The binder covered a surface made of one helix and the neighboring strands and loop of a bacterial HTH marR-type domain-containing protein. The helix offered lysine, valine and arginine toward one end and a patch of small alanines toward the other, while the strands and loop added several more arginines.

Target sequence: MPDRDILDLEHFLPYRLSVLSNRISQDIARLYADRFGLGITEWRVLAVLGRHHDIPAREVAERTAMDKVAVSRAIASLQAAGRIERQVRRDDRRHSMLRLSPAGRAIYDEVAPMALAYQRRLLEGLSPDERAALDRLLTRMEELELATRPG

The starting design was a 64-residue minibinder: SRRAEYERALEALLDEYERWLRANLDDDDDDDFGLSPAGQDTLQYYDNQFQFFAFIYQTYIKNE

Folding the sequences together gives this model.
């Protein structure tokens, strides 16, 4: 049945995904927030840099899919705490590259296993068939190129 | 406390930096904000400030 004039949020897929993602992110944040004084944006920056060494701030923002200014602020906060390093080209400060410092690497190495353990616990609530279906459906949706591919 | 004072000062600096970025950042540019020499000087000012905060953190705050 098509929706009427009222957007039914509980059955609107973008809203459901956002709420679920936010809840999962908040649950994972409890693993690191007090211990390391990290916000969610800061953790996401560390997580991206844990996988992708020596990339510019623009690429970090793209990979987190977050507001560029919010990411820039998180980068500055992490830099001030000595958790990332900016390698500034001698001739062009605007093309600096980012990487984890040893302190940032240590935080990433401690938090990443806890985040993976959270994922395992979350998925234990699903049967093996449900886990496979979830993975397949997420992959399919990522491939849809959502603005341009009518069925 | 020393940590509380540090955190308040850093938060104020981050808020100021964010406001400046929003006033000067062009979302269509790569990492290049298209900044004038004065704008590039302002970016350097903030970078210097965050480097100073990193020094203070490592020297006085880290172990609290």
């Amino acid at each position: 049945m098509p929706d009427r004039d009222i957007l039914d949020l509980e059955h609107f897929l973008p809203y459901r995904l956002s709420v679920l993602s936010n809840r999962i992110s908040q649950d994972i944040a409890r693993l690191y927030a007090d211990r390391f004084g990290l916000g969610i944006t800061e953790w996401r920056v560390l997580a991206v840099l844990g996988r992708h060494h020596d990339i510019p701030a623009r690429e970090v923002a793209e990979r987190t899919a977050m507001d560029k200014v919010a990411v820039s602020r998180a980068i500055a906060s992490l830099q001030a705490a000595g958790r990332i390093e900016r390698q500034v080209r001698r001739d062009d400060r605007r093309h600096s590259m980012l990487r984890l410092s040893p302190a940032g690497r240590a935080i990433y190495d401690e938090v990443a296993p806890m985040a993976l353990a959270y994922q395992r616990r979350l998925l234990e609530g699903l049967s093996p068939d449900e886990r496979a279906a979830l993975d397949r459906l997420l992959t399919r949706m990522e491939e849809l190129e959502l603005a341009t591919r009518p069925g | 406390s020393r940590r509380a004072e540090y955190e308040r000062a850093l938060e104020a600096l981050l808020d100021e930096y964010e406001r400046w970025l929003r006033a000067n950042l062009d979302d269509d540019d790569d990492d290049d904000f298209g900044l004038s020499p004065a704008g590039q000087d302002t970016l350097q000012y903030y970078d210097n400030q965050f480097q100073f905060f990193a020094f203070i953190y490592q020297t006085y705050i880290k172990n609290e």

All structures and outcomes described here were predicted by computation, and none was measured in an experiment.

At the start, the binder's first helix lay along the target helix, with E11, D15 and E18 forming salt bridges to target R73. An aspartate-rich binder loop met target R58, K68 and R94, and the second helix reached from target R93 to the alanine patch. Each variant was built on the best design so far, called the working design, and compared with it.

E11R+L14F, in the first helix, was strongly disfavored by the calculation. Binder E11 had paired with target R73, and L14 had rested against target R73, A76 and S77. The variant could not be placed reliably on the target, so its contacts were unknown. An arginine facing another arginine could repel it, and phenylalanine might crowd the leucine's site, but the two effects were not separated.

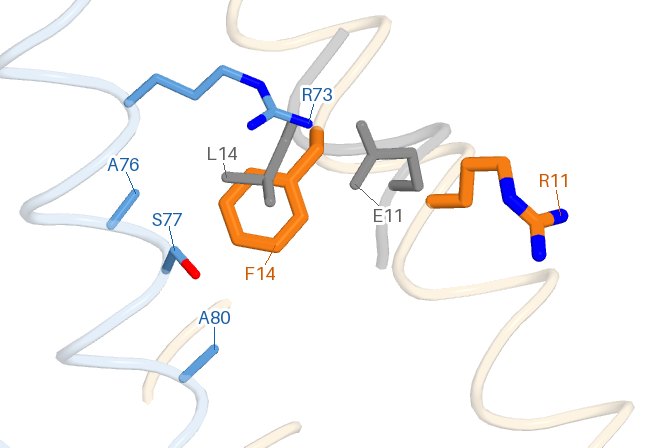
E11R+L14F near target R73, A76, S77 and A80, with old side chains in gray, new ones in orange and target residues in blue. Only one of the repeated predictions is pictured each time, with dashes for its possible hydrogen bonds; a bond that most other predictions lack is treated as absent in the text.

D29A+Y57Q was predicted to be neutral and was not kept. Binder loop position 29 held its hydrogen bond to target K68, since that bond used the backbone, which alanine also supplies. In the second helix, Y57 had leaned on target A81, whereas glutamine only grazed A80 and A81. Binder Q44 also let go of target R93, with no evident net cost.

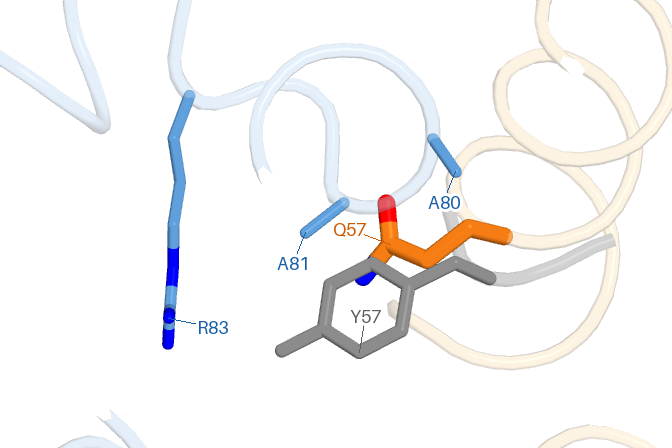
Y57Q beside target A80, A81 and R83.

With Q40H, in the second helix, predicted affinity stayed about level. Histidine settled against target R94, which glutamine had hardly reached, and binder D32 gained contact with target H95. Binder Q44 again lost its hold on target R93, so the gains and losses may have cancelled. The starting sequence remained the working design.

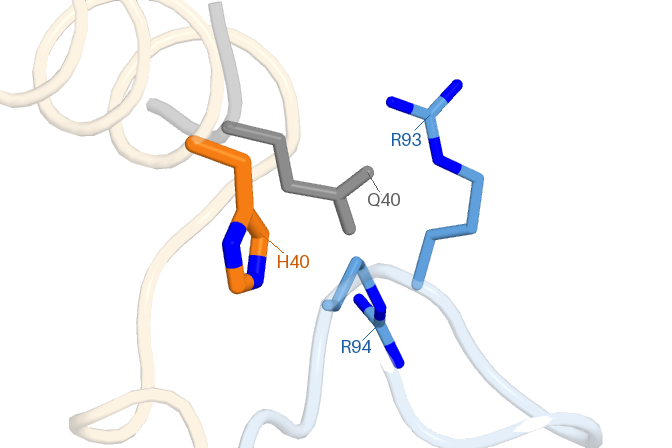
Q40H with target R93 and R94.

L21Y+R22W made predicted affinity fall sharply. Both original residues, late in the first helix, had covered target V69, and R22 had also formed a salt bridge with target D67. No dependable binding arrangement emerged for the variant. Two bulky rings may have fitted poorly around the valine, and tryptophan could not replace the arginine's charge.

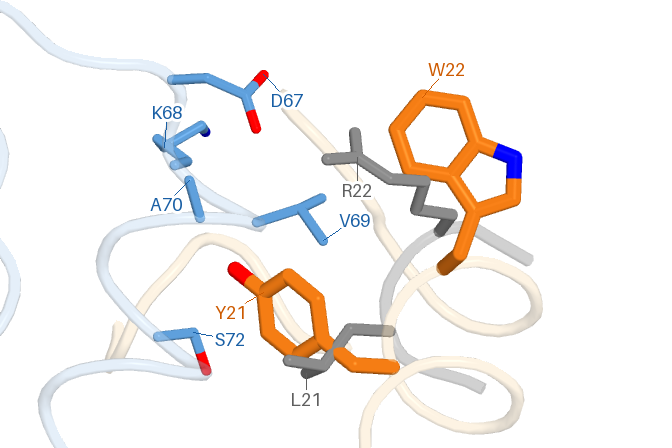
L21Y+R22W near target D67, K68, V69, A70 and S72.

L43F+Q51R, in the second helix, was predicted to be beneficial. Binder L43 had made no lasting contact, but phenylalanine lay against R86 on a target strand. Binder Q51 had only brushed target Q79, while the longer arginine hydrogen-bonded to the backbone of R86. Binder F50 also gained contact with Q79, although D29 and Q44 lost their hydrogen bonds to the target. Engaging both the side chain and the backbone of R86 plausibly anchored this helix. Both swaps entered the working design, with their separate shares unknown.

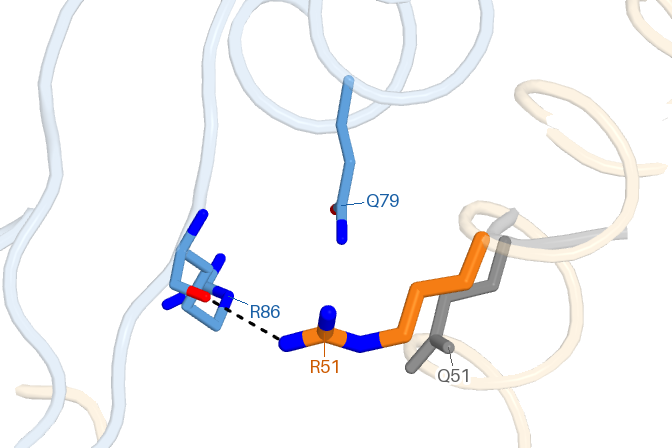
Q51R with target Q79 and R86.

The Y17L variant was expected to be a weaker binder and was set aside. From the first helix, the tyrosine had pressed on target A76, whereas leucine only skimmed S72, R73 and A76. A new contact between binder F33 and target A57 did not compensate. Alanine projects very little from a helix, so a large side chain was probably needed to span the gap.

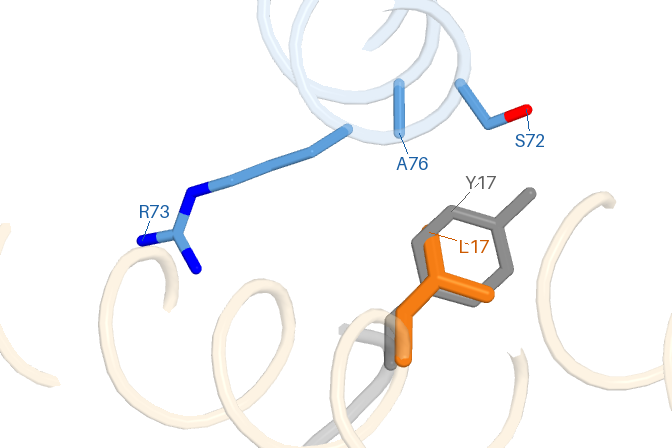
Y17L facing target S72, R73 and A76.

Predicted affinity rose with Y6W, early in the first helix. Tyrosine had hydrogen-bonded to the backbone of target A80, and tryptophan exchanged that bond for close contact with A80 and A81. Farther away, binder D31 gained packing and a salt bridge with target R94. A broad ring covering exposed methyl groups may be worth more than a hydrogen bond for which water competes. This swap was made alone, so the gain could be assigned to it, and it was carried forward.

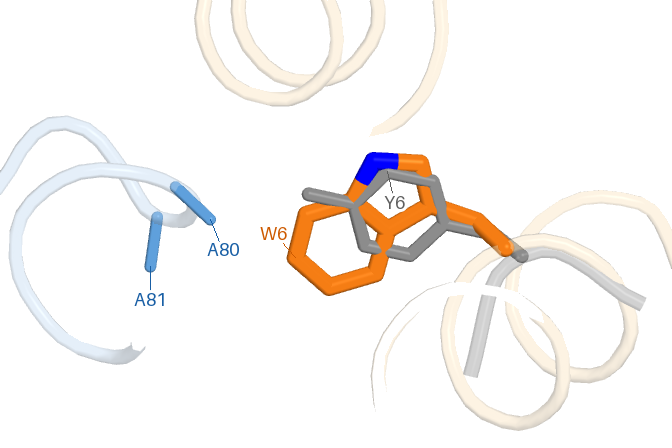
Y6W beside target A80 and A81.

Q44E was neither favored nor disfavored by the calculation. By this stage binder Q44 had no stable partner, and glutamate gave the second helix a salt bridge to target R93. Exposed charges must shed water and lose mobility to pair, which may explain why the new bridge brought no clear benefit. The working design kept its glutamine.

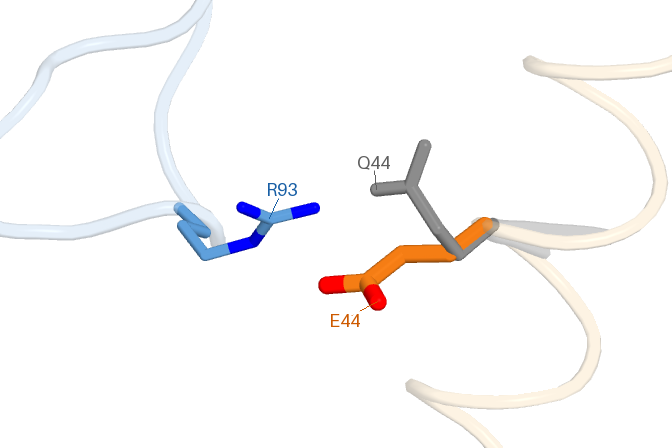
Q44E with target R93.

R22D+F50W was predicted to be highly deleterious. Aspartate at binder position 22 lost the salt bridge to target D67 and nearly all contact with V69. In the second helix, tryptophan retained the phenylalanine's contacts with target A76 and Q79 and added A80, but binder Y57 came off target A81. Placing a negative charge near D67 was a likely cause, though the larger ring could also have disturbed the fit.

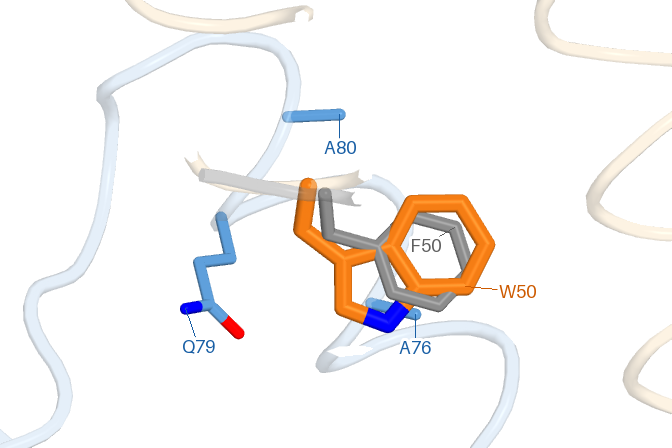
F50W with target A76, Q79 and A80.

The calculation favored D26G+F33L, both in the binder loop, and the pair joined the working design. The direct contacts explained little. D26 had lacked a regular partner and F33 had just reached target S72, while both new residues lightly touched K68 and the leucine still grazed S72. Elsewhere, the backbones of binder D30 and D32 gained hydrogen bonds to target H95 and K68, respectively, and binder Y17 settled against target R73. Glycine's flexibility, the smaller leucine or both may have let the loop seat better.

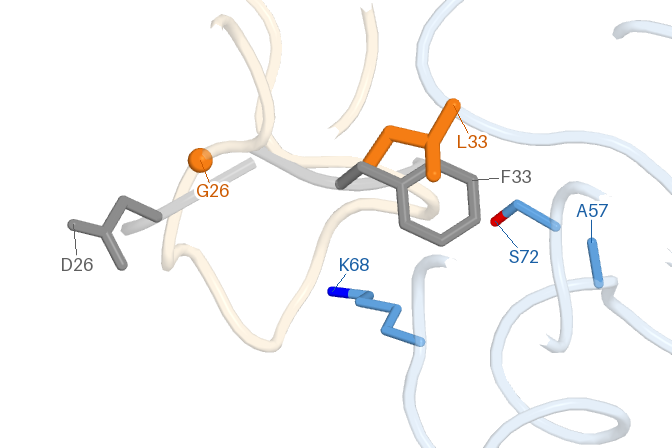
D26G+F33L near target A57, K68 and S72.

L10Y+Y57E was expected to give a much weaker binder. Like the leucine before it, tyrosine in the first helix contacted target A80, and it added packing and hydrogen bonds with S77. Glutamate in the second helix, however, scarcely reached target A81. Binder W6 also lost contact with target A80, L14 its packing against target R73, and R22 its bridge to target D67. The larger residue at position 10 may have shifted the first helix, or the new charge may have suited the alanine patch poorly.

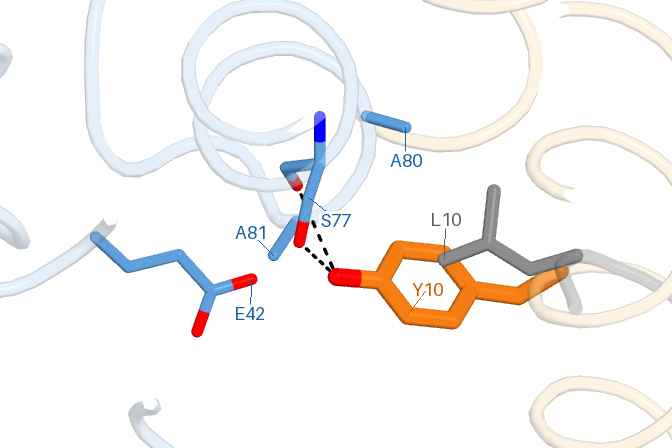
L10Y with target E42, S77, A80 and A81.

Combining two earlier swaps as Q40H+Q44E left predicted affinity essentially unchanged. Binder Q40 already lay against target R93 and R94, and histidine kept those contacts while adding a hydrogen bond to the R93 backbone. Glutamate again paired with R93. Meanwhile binder D31 lost its bridge to target R94, and D32 a hydrogen bond to target S96, suggesting that the second helix gained at the loop's expense. Neither swap was retained.

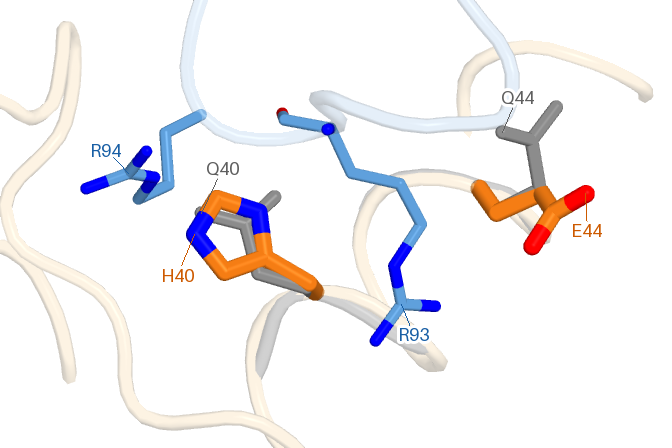
Q40H+Q44E beside target R93 and R94.

Predicted affinity fell with E11M+D30F. Methionine in the first helix only brushed target R73, where glutamate had made a salt bridge. In the loop, D30 had bonded through its backbone to target H95, but phenylalanine lay against target A57, R58, A61 and K68 instead. Binder G26 and L33 gained contacts, while D31 separated from target R94 and Y17 from target R73. The lost charge pairs, the rearranged loop or both probably outweighed the added packing.

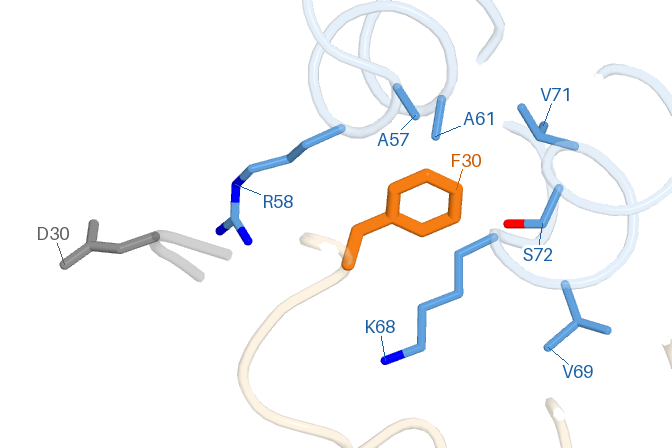
D30F near target A57, R58, A61 and K68, with the old binder superimposed on the new pose.

D29W+D30L was disfavored by the calculation. Binder D29 had made only glancing contact with target R58, and tryptophan spread across R58, A61 and K68. Leucine at binder position 30 gave up the backbone bond to target H95 and hardly touched R94. The backbone bond to target K68 passed from binder D32 to G26, while binder Q40 lost target R94 and D41 lost its bridge to target R93. Hydrophobic loop residues again seemed to disrupt a useful polar arrangement.

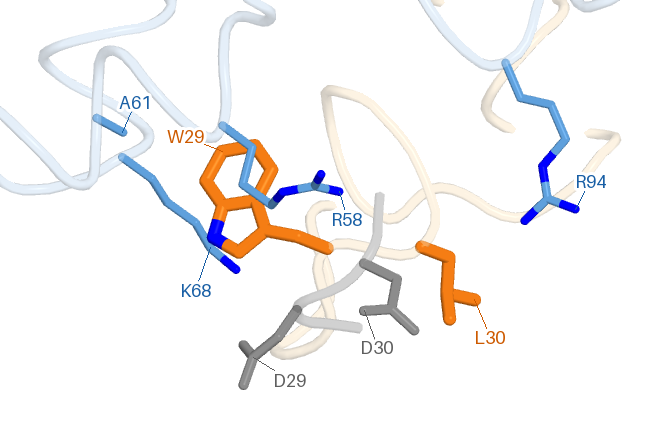
D29W+D30L with target R58, A61, K68 and R94.

W6M+L14V brought a steep fall in predicted affinity. Where tryptophan had covered target A80 and A81, methionine found no consistent contact. Valine still touched target R73 but lost the leucine's contacts with A76 and S77 and its backbone bond to R73, and binder Y17 left R73 too. Both swaps removed bulk from the binding face of the first helix, and valine is also a poorer helix former, so either could have contributed.

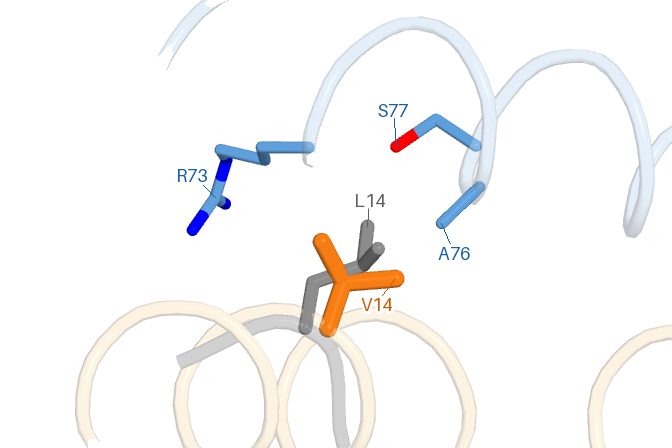
L14V facing target R73, A76 and S77.

The calculation was indifferent to D29A+Y57I, and the working design stayed as it was. Alanine in the loop grazed target R58 just as aspartate had, and isoleucine took over the tyrosine's contact with target A81. Binder F50 additionally reached target A80. Together with the earlier D29A+Y57Q variant, this suggested that neither original side chain was essential.

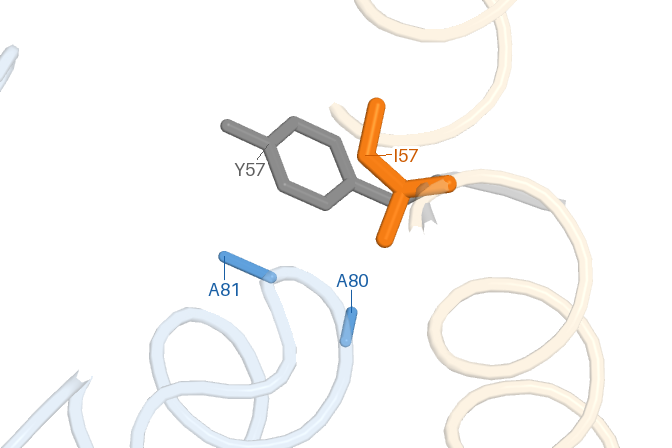
Y57I beside target A80 and A81.

D31Y, in the loop, was predicted to be deleterious. Aspartate had lain against target R94 and formed a salt bridge with it. Tyrosine instead contacted target A57, R58, A61, K68 and S72 and hydrogen-bonded to the K68 backbone. Among other shifts, binder D30 and D32 lost their backbone bonds to target H95 and K68. As a lone swap, it gave the clearest sign that extensive new packing here might be worth less than the polar network it displaced.

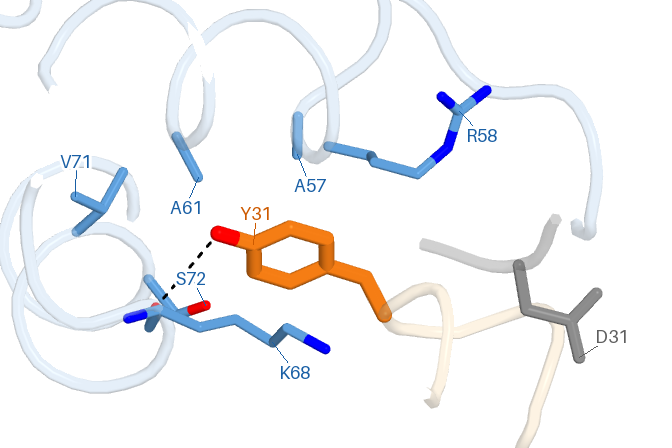
D31Y near target A57, R58, A61, K68 and S72, with the old binder superimposed on the new pose.

L14I+R22M, in the first helix, was expected to bind more weakly. Isoleucine kept the packing against target R73, A76 and S77 but lost the backbone bond to R73. Methionine still covered target V69 but could not pair with D67. Binder E18 and F50 gained some packing, while Y17 and Y57 lost some. Preserving hydrophobic contact at the two swapped positions was apparently not enough, though the cost could not be pinned on either one.

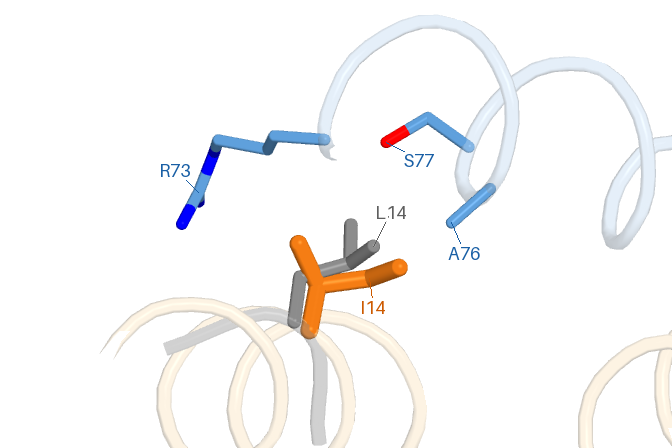
L14I with target R73, A76 and S77.

The best design overall carried Y6W+D26G+F33L+L43F+Q51R. It was expected to be a much stronger binder than the starting design, and its interface was predicted with confidence.

Final sequence: SRRAEWERALEALLDEYERWLRANLGDDDDDDLGLSPAGQDTFQYYDNQFRFFAFIYQTYIKNE

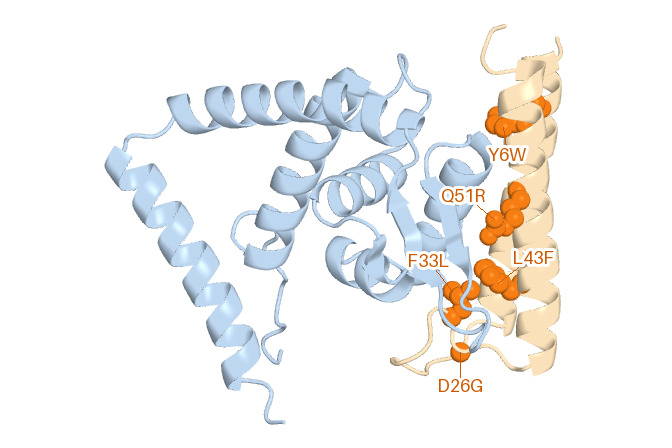
The whole final complex, with the target in pale blue, the binder in pale orange and side chains that differ from the start as orange spheres.

Against this target, the predictions favored a first helix with closely fitted hydrophobic side chains: tryptophan at 6 over target A80 and A81, and a large ring at 17 reaching target R73 and A76. Binder leucines 10, 14 and 21 completed that face, flanked by E11, D15 and E18 around target R73 and by R22 opposite target D67. Every variant that altered position 10, 11, 14, 21 or 22 was disfavored, though always with a second swap present.

In the second helix, the predictions favored F43 and R51 together at target R86, alongside the existing D47 salt bridge, while F50, F53 and A54 rested on the target helix. Extra bonds from binder positions 40 and 44 to target R93 brought no clear gain, and position 57 tolerated the uncharged replacements tried. The binder loop fared best with G26 and L33 as a pair and with aspartates at 30 to 32 engaging target K68, R94, H95 and S96. The changes to avoid, by these predictions, were removing or reversing the first helix's paired charges, shrinking or overfilling its hydrophobic face, and placing large hydrophobic residues at 30 or 31, even where they touched more of the target.